Nanobody variants against a DUF1905 protein

The target is a DUF1905 domain-containing protein from Methylophilus: MDGLSYSFNDVIKLWVGSKSTWHYVSLPLAMSDEIHTLSQYHQTKRRGWGAVKVDVAVQGQQWQTSIFPAFEDGRYALFLKADIRKQLGIAAGSEIAVTLTLLW

The starting nanobody, numbered sequentially rather than by an antibody scheme: QVQLVESGGGMVQPGGSLRLSCAASGFTYNDSQMSWVRRAPGKGPEWVSSILRFSGVPIYADSVKGRFTISRDNAKNTLYLQMNSLKPEDTALYYCAKRYFYGGRKYDDWGQGTQVTVSS

A model of the two together, with the target as the first chain:
Amino acid sequence: MDGLSYSFNDVIKLWVGSKSTWHYVSLPLAMSDEIHTLSQYHQTKRRGWGAVKVDVAVQGQQWQTSIFPAFEDGRYALFLKADIRKQLGIAAGSEIAVTLTLLW
Amino acid sequence: QVQLVESGGGMVQPGGSLRLSCAASGFTYNDSQMSWVRRAPGKGPEWVSSILRFSGVPIYADSVKGRFTISRDNAKNTLYLQMNSLKPEDTALYYCAKRYFYGGRKYDDWGQGTQVTVSS
């Protein structure tokens, strides 16, 4: 059976770091809480900074990446690399519908 | 105000069964992960089971797998724990909790608890 899937919408925002700017969307808090619970419960292959491996689907395109617990309230962020943004024609300010499938 | 009221505890012989209930109010019940947590005498809280909000997946501590079943009735805002094949080590005060995470201690609210005593 494939892993559990989660769907949400968000507007792409910018995270401005000291050396780079990242485009991201955030997962809803309750969804983040559930994913966090599952990652702890399975205790497998979850290394480095609490990252969770996912298969991402947006606008008919799929790719694999990780989500990270990026906010103090426990919400995860999905960062969107430049090549993906070009491929999908999306930018900061775009609203996107995201489906994540957990990879464990 | 979040209110969580547990019931259904009691005294039972080893091998017996009990069904715990938790009536919830004061928040959007359907939007919360719900958990059962227990405290044995002289011990800190021990996570027992959770039912996940979006997937509905139940998860269990190893010590209760195969014996306990968590479920929820969203129409009644009620969480249940069916406890079968009870053992003396299951003796504890049982709480339901909002957002109590496995492996962590993050939670918003607890009920008052309902006592389960398993003895010969």

All structures and shifts in binding described here are computed predictions, not laboratory measurements.

Is it true that N30S in the binder would impair recognition of the target?

No, predicted recognition stays about the same. Neither asparagine nor serine at this CDR1 position keeps a contact with the target. A salt bridge appears elsewhere, between binder R105 and target D33, but brings no evident benefit, and the starting sequence remains the working design.

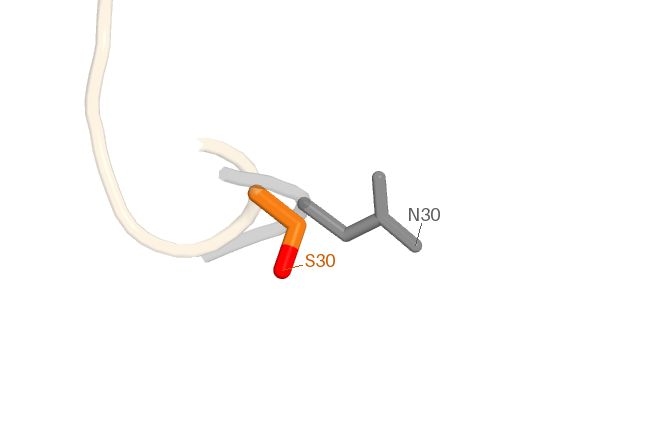
N30S, with the old side chain gray and the new one orange; target residues, blue in close-ups, are too distant to appear here. The close-ups each come from a single predicted structure, whose polar contacts are dashed; the text counts only contacts that most of the models share.

If you tried L52I, what would you anticipate for binding?

A steep predicted decline. L52, in CDR2, rests against E34, T37 and L38 on a target helix, and with isoleucine the binder has no reliable placement. The two side chains are equally large and both hydrophobic, so the likely trouble is shape: isoleucine branches closer to the backbone.

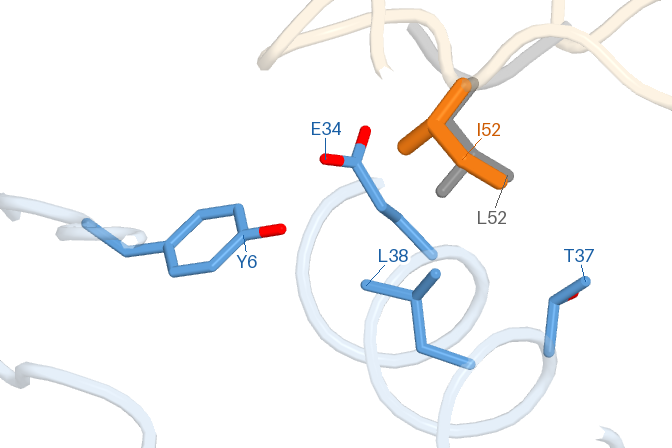
L52I beside target Y6, E34, T37 and L38.

Relative to the working design, would I59W be expected to raise or lower binding?

Lower it, and by a lot. I59, in CDR2, lies against the ring of target Y41, whereas the tryptophan mutant yields no convincing complex. Aromatic rings often pair well, but there may be no room here for one so large.

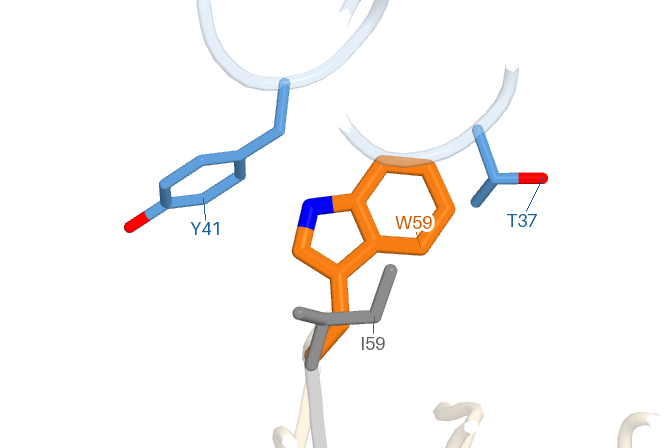
I59W with target T37 and Y41.

How does Q33A+Y102E compare with the working design?

It is predicted to outperform it, and becomes the new working design. Binder Q33, in CDR1, touches and hydrogen-bonds to target T37, while Y102, in CDR3, leans on target Q40 and Y41. Neither replacement holds a steady contact, and the binder shifts. Its L52 leaves target T37, its F101 reaches target L29, and its S32 meets target A30 and hydrogen-bonds to D33. The new seating may explain the gain, but this mutant alone cannot say which change is responsible.

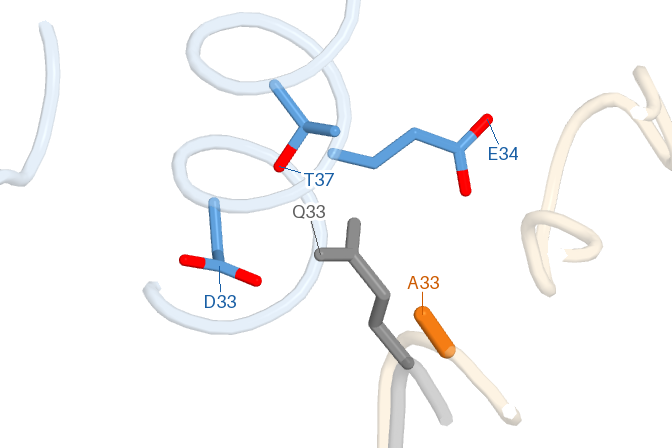
Q33A near target D33, E34 and T37.

Could you check whether the F54L+F101Y version is a better binder than the working design?

It is predicted to be a poorer one. F54, in CDR2, nestles among target Y6, A30, M31 and E34; leucine keeps the backbone hydrogen bond to E34 but misses A30. In CDR3, tyrosine preserves F101's contacts with target L29, A30 and D33 and adds a hydrogen bond to D33. Elsewhere, binder D31 and K106 come against target A30 and D33 respectively, while binder S32 loses its contacts and R53 its backbone bond to target E34. A less complete fit at position 54 may contribute to the decline.

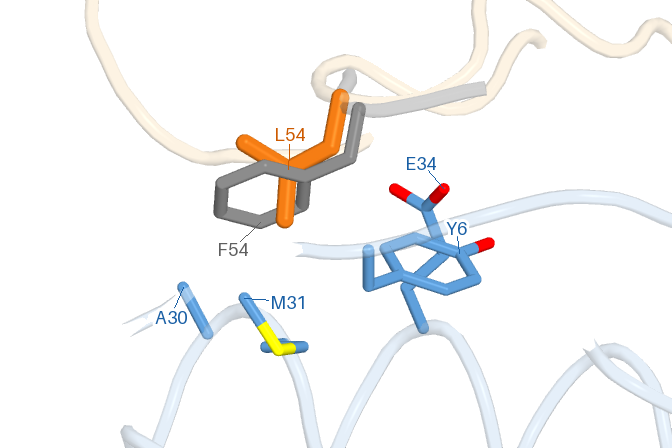
F54L among target Y6, A30, M31 and E34.

F54E would impair recognition of the target: true or false?

True, predicted recognition is badly impaired. With the phenyl ring gone, no dependable binding arrangement emerges. Glutamate would bring a negative charge into a largely nonpolar spot next to the target's own acidic E34, which is probably unfavorable on both counts.

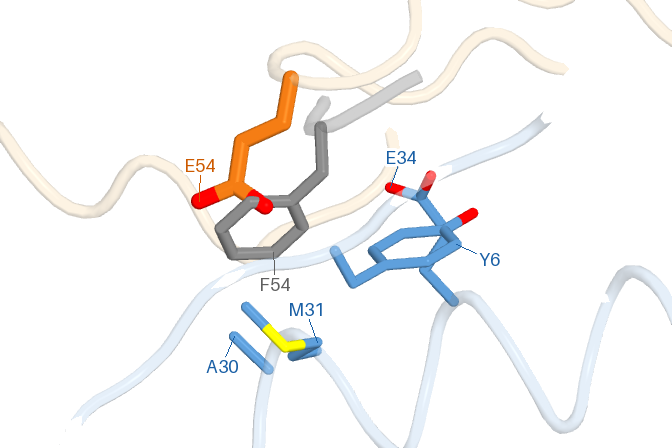
F54E laid onto the working design's pose, with target Y6, A30, M31 and E34.

What would you expect for binding if you tried F54S?

A large drop in the prediction, with the binder's position left uncertain. Serine carries no charge, but it is far too small to span target Y6, A30 and M31 as the ring does. Losing that hydrophobic bulk seems to be damaging enough by itself.

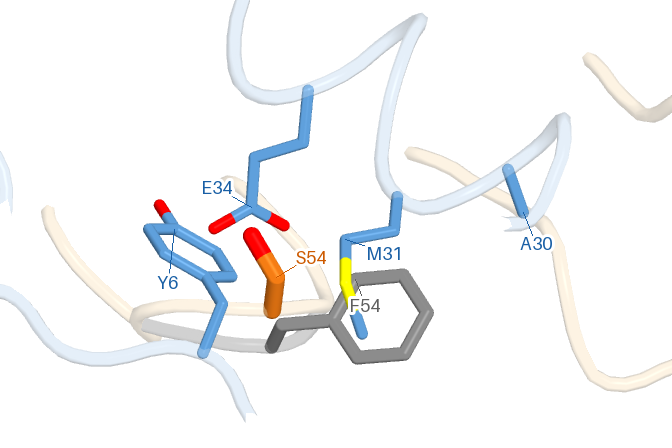
F54S superimposed on the working design's pose, beside target Y6, A30, M31 and E34.

Would A33Q be expected to raise or lower binding relative to the working design?

Raise it, according to the prediction, so the change is kept. Alanine has no lasting contact, while the restored glutamine just grazes target D33 and T37, and binder S32 lets go of target A30 and D33. These contacts do little to explain the gain. The working design now differs from the start only by Y102E, however, which shows that this change helps on its own and that Q33A is a handicap alongside it.

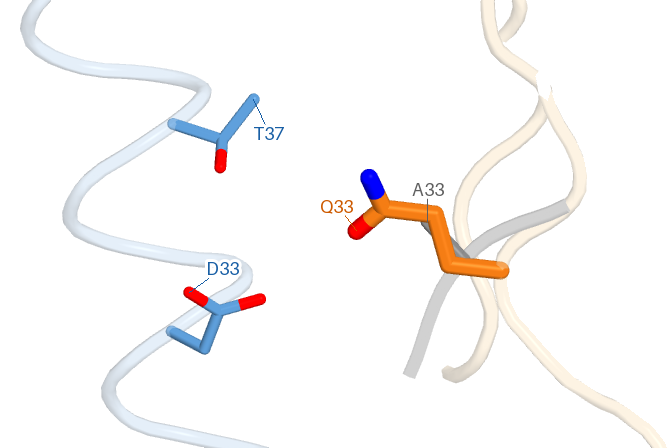
A33Q next to target D33 and T37.

How would you rate R99G against the working design?

It is predicted to underperform by a wide margin. R99, in CDR3, forms a salt bridge with target D33, which glycine cannot replace. The binder also moves, and its F101 comes away from target L29, A30 and D33. Arginine thus appears both to pair with a charge and to help hold the loop in place, and glycine's flexibility may add to the loss.

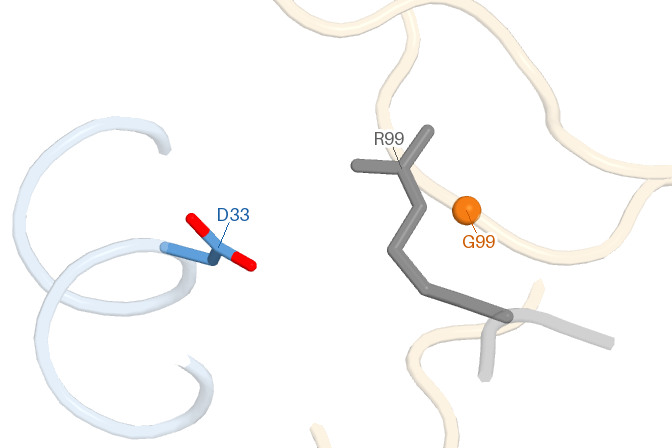
R99G and target D33.

Is the version with F54L alone a better binder than the working design?

No, it is modelled as a much poorer one. Leucine again reaches target Y6, M31 and E34 and keeps the backbone bond, but falls short of A30. Hydrophobicity alone seems insufficient without the reach and flat face of phenylalanine. The drop is larger than for F54L+F101Y, but that mutant also has alanine at binder position 33, so F101Y cannot be credited with softening it.

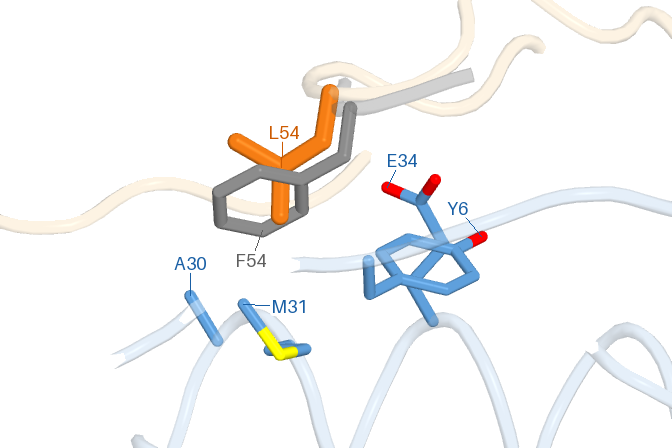
The single change F54L, with target Y6, A30, M31 and E34.

Suppose someone claims that F54L+S55R would impair recognition. Does that hold?

It does: predicted recognition suffers greatly, and no trustworthy complex is found. S55, in CDR2, touches target L4 and hydrogen-bonds to E34 through both backbone and side chain. Arginine might seem a natural partner for that glutamate, but could be too long to reproduce serine's close fit. Since F54L is already very costly, the share due to S55R is unclear.

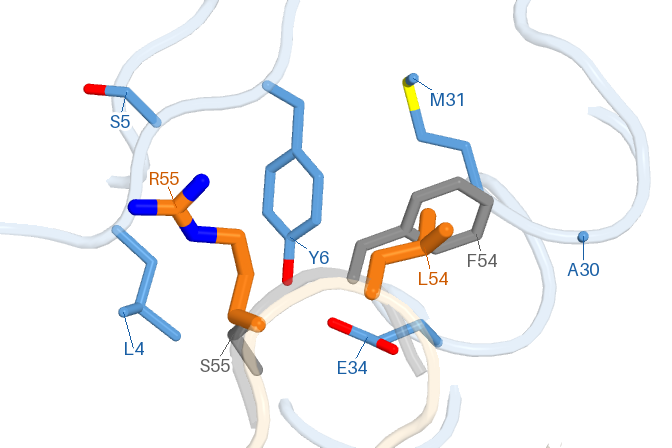
F54L+S55R with target L4, S5, Y6, A30, M31 and E34.

If you made L52F+I59F, what outcome would you anticipate?

A sharp fall in predicted binding. In the working design, L52 sits against target E34 and L38, and I59 against target Y41; the mutant cannot be placed with confidence. The larger, rigid rings may crowd the target helix, though either change could be responsible.

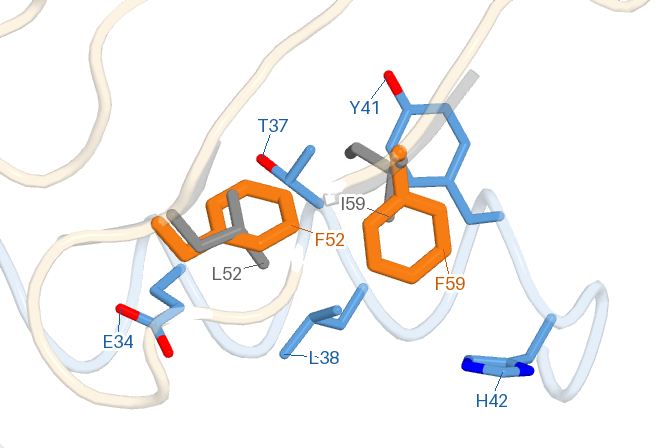
L52F+I59F along target E34, T37, L38, Y41 and H42.

On the present working design, should N30S raise or lower binding?

Neither; computed binding is essentially unchanged, and the change is not adopted. As in the starting design, neither side chain engages the target, which probably explains why the swap is tolerated.

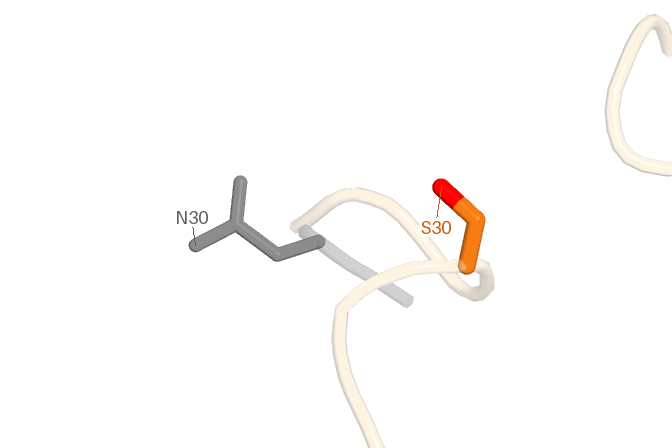
N30S, with the old binder laid onto the new pose and no target residue near enough to draw.

How does S55N+I59L measure up to the working design?

It falls far short in the prediction. Asparagine still touches target L4, but trades serine's hydrogen bonds to target E34 for bonding to Y6. Leucine, like isoleucine, stays against target Y41. Elsewhere, binder K106 loses the salt bridge it makes with target D33 in the working design. The weakened hold on these acidic residues is a plausible cause, although the two changes are not tested separately.

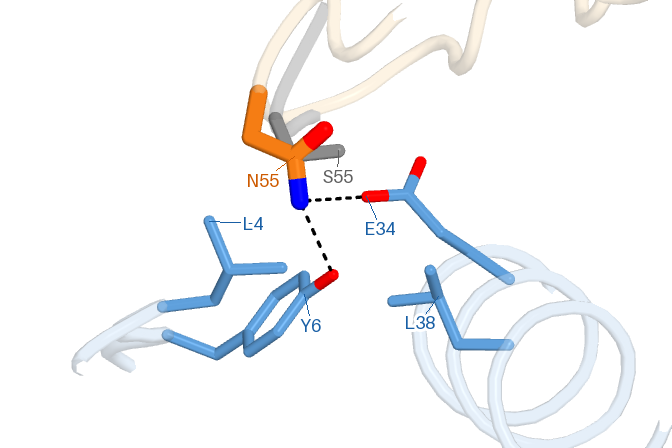
S55N amid target L4, Y6, E34 and L38.

Can you tell me whether F54V makes a better binder than the working design?

It makes a far poorer one by prediction, with no settled position on the target. Valine is hydrophobic but short, and presumably cannot cover the patch around target Y6, A30 and M31 that phenylalanine fills.

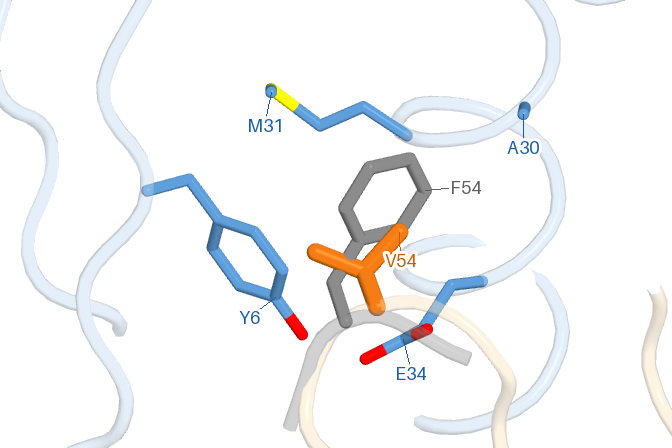
F54V facing target Y6, A30, M31 and E34.

True or false: would F54G+F101L impair recognition of the target?

True, and the predicted loss is severe, leaving no credible bound arrangement. Glycine removes the side chain that meets target Y6 and M31, while leucine replaces the ring lying over target L29, A30 and D33. Given the other results at binder position 54, glycine could account for the whole loss, so little can be concluded about F101L.

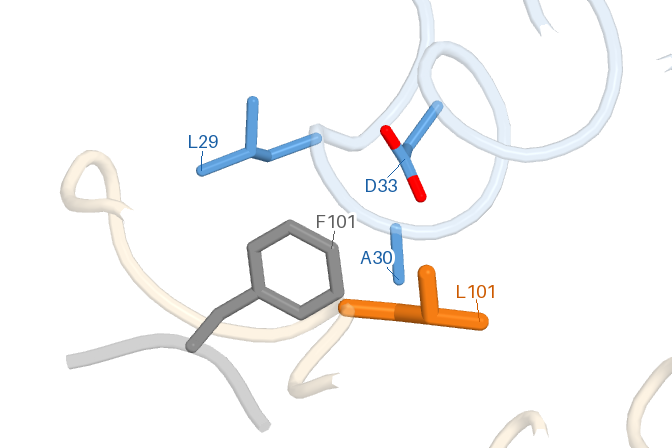
F101L, with the mutant laid onto the working design's pose, near target L29, A30 and D33.

What would you anticipate for binding with V57W?

A large predicted decline. V57, in CDR2, contacts L4 in a target loop, and tryptophan does too, so the contacts do not explain the result. The much bulkier side chain may simply be hard to accommodate.

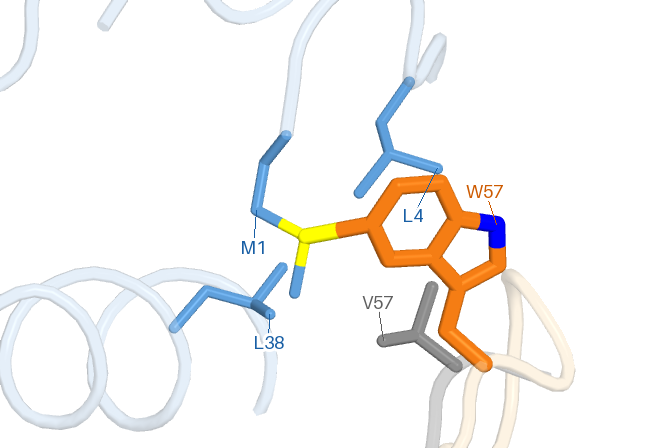
V57W beside target M1, L4 and L38.

Compared with the working design, is Y29I expected to raise or lower binding?

It is expected to raise it, and the change is carried forward. Neither tyrosine nor isoleucine at this CDR1 position makes a persistent contact with the target, though the binder's framework residue K65 now rests against target Y41. The effect is probably indirect, perhaps through the shape of CDR1.

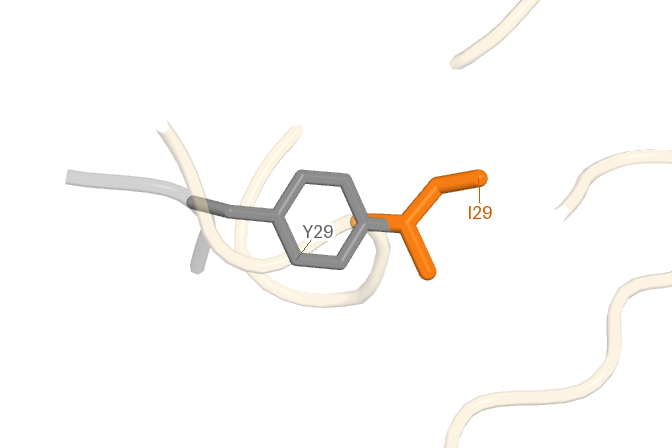
Y29I, with the old binder overlaid on the new pose and no target residue within drawing range.

Which design comes out best overall?

The one carrying Y29I+Y102E, which has a confidently modelled interface and is predicted to bind far better than the start: QVQLVESGGGMVQPGGSLRLSCAASGFTINDSQMSWVRRAPGKGPEWVSSILRFSGVPIYADSVKGRFTISRDNAKNTLYLQMNSLKPEDTALYYCAKRYFEGGRKYDDWGQGTQVTVSS

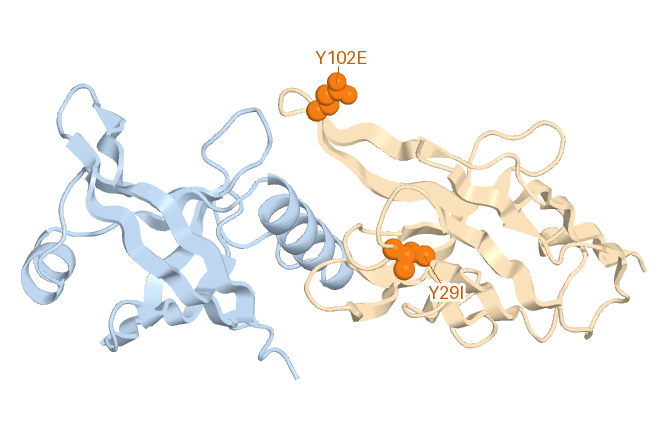
The whole final complex, with the target pale blue, the binder pale orange and the side chains changed by Y29I+Y102E as orange spheres.

What does this target want from a binder?

The predictions favor a closely fitted CDR2. Binder position 54 prefers phenylalanine, spread over target Y6, A30, M31 and E34, to every alternative tried. A small hydrogen-bonding serine at 55 joins the backbones of R53 and F54 in holding target E34. Moderately sized aliphatic side chains complete the fit, with L52 on target E34 and L38, V57 on target L4 and I59 on target Y41, which framework residues Y60 and K65 also engage.

In CDR3, they favor positive charge facing target D33, supplied by R99 and K106, with the ring of F101 over target L29, A30 and D33; of these binder residues, only R99 is tested alone. Isoleucine at binder position 29, glutamine at 33 and glutamate at 102 are preferred despite little or no direct contact.

The predictions argue against shrinking or charging F54, removing R99, moving the branch point of L52, and putting tryptophan at 57 or 59. Larger residues at 55 also look risky, though they appear only in paired changes.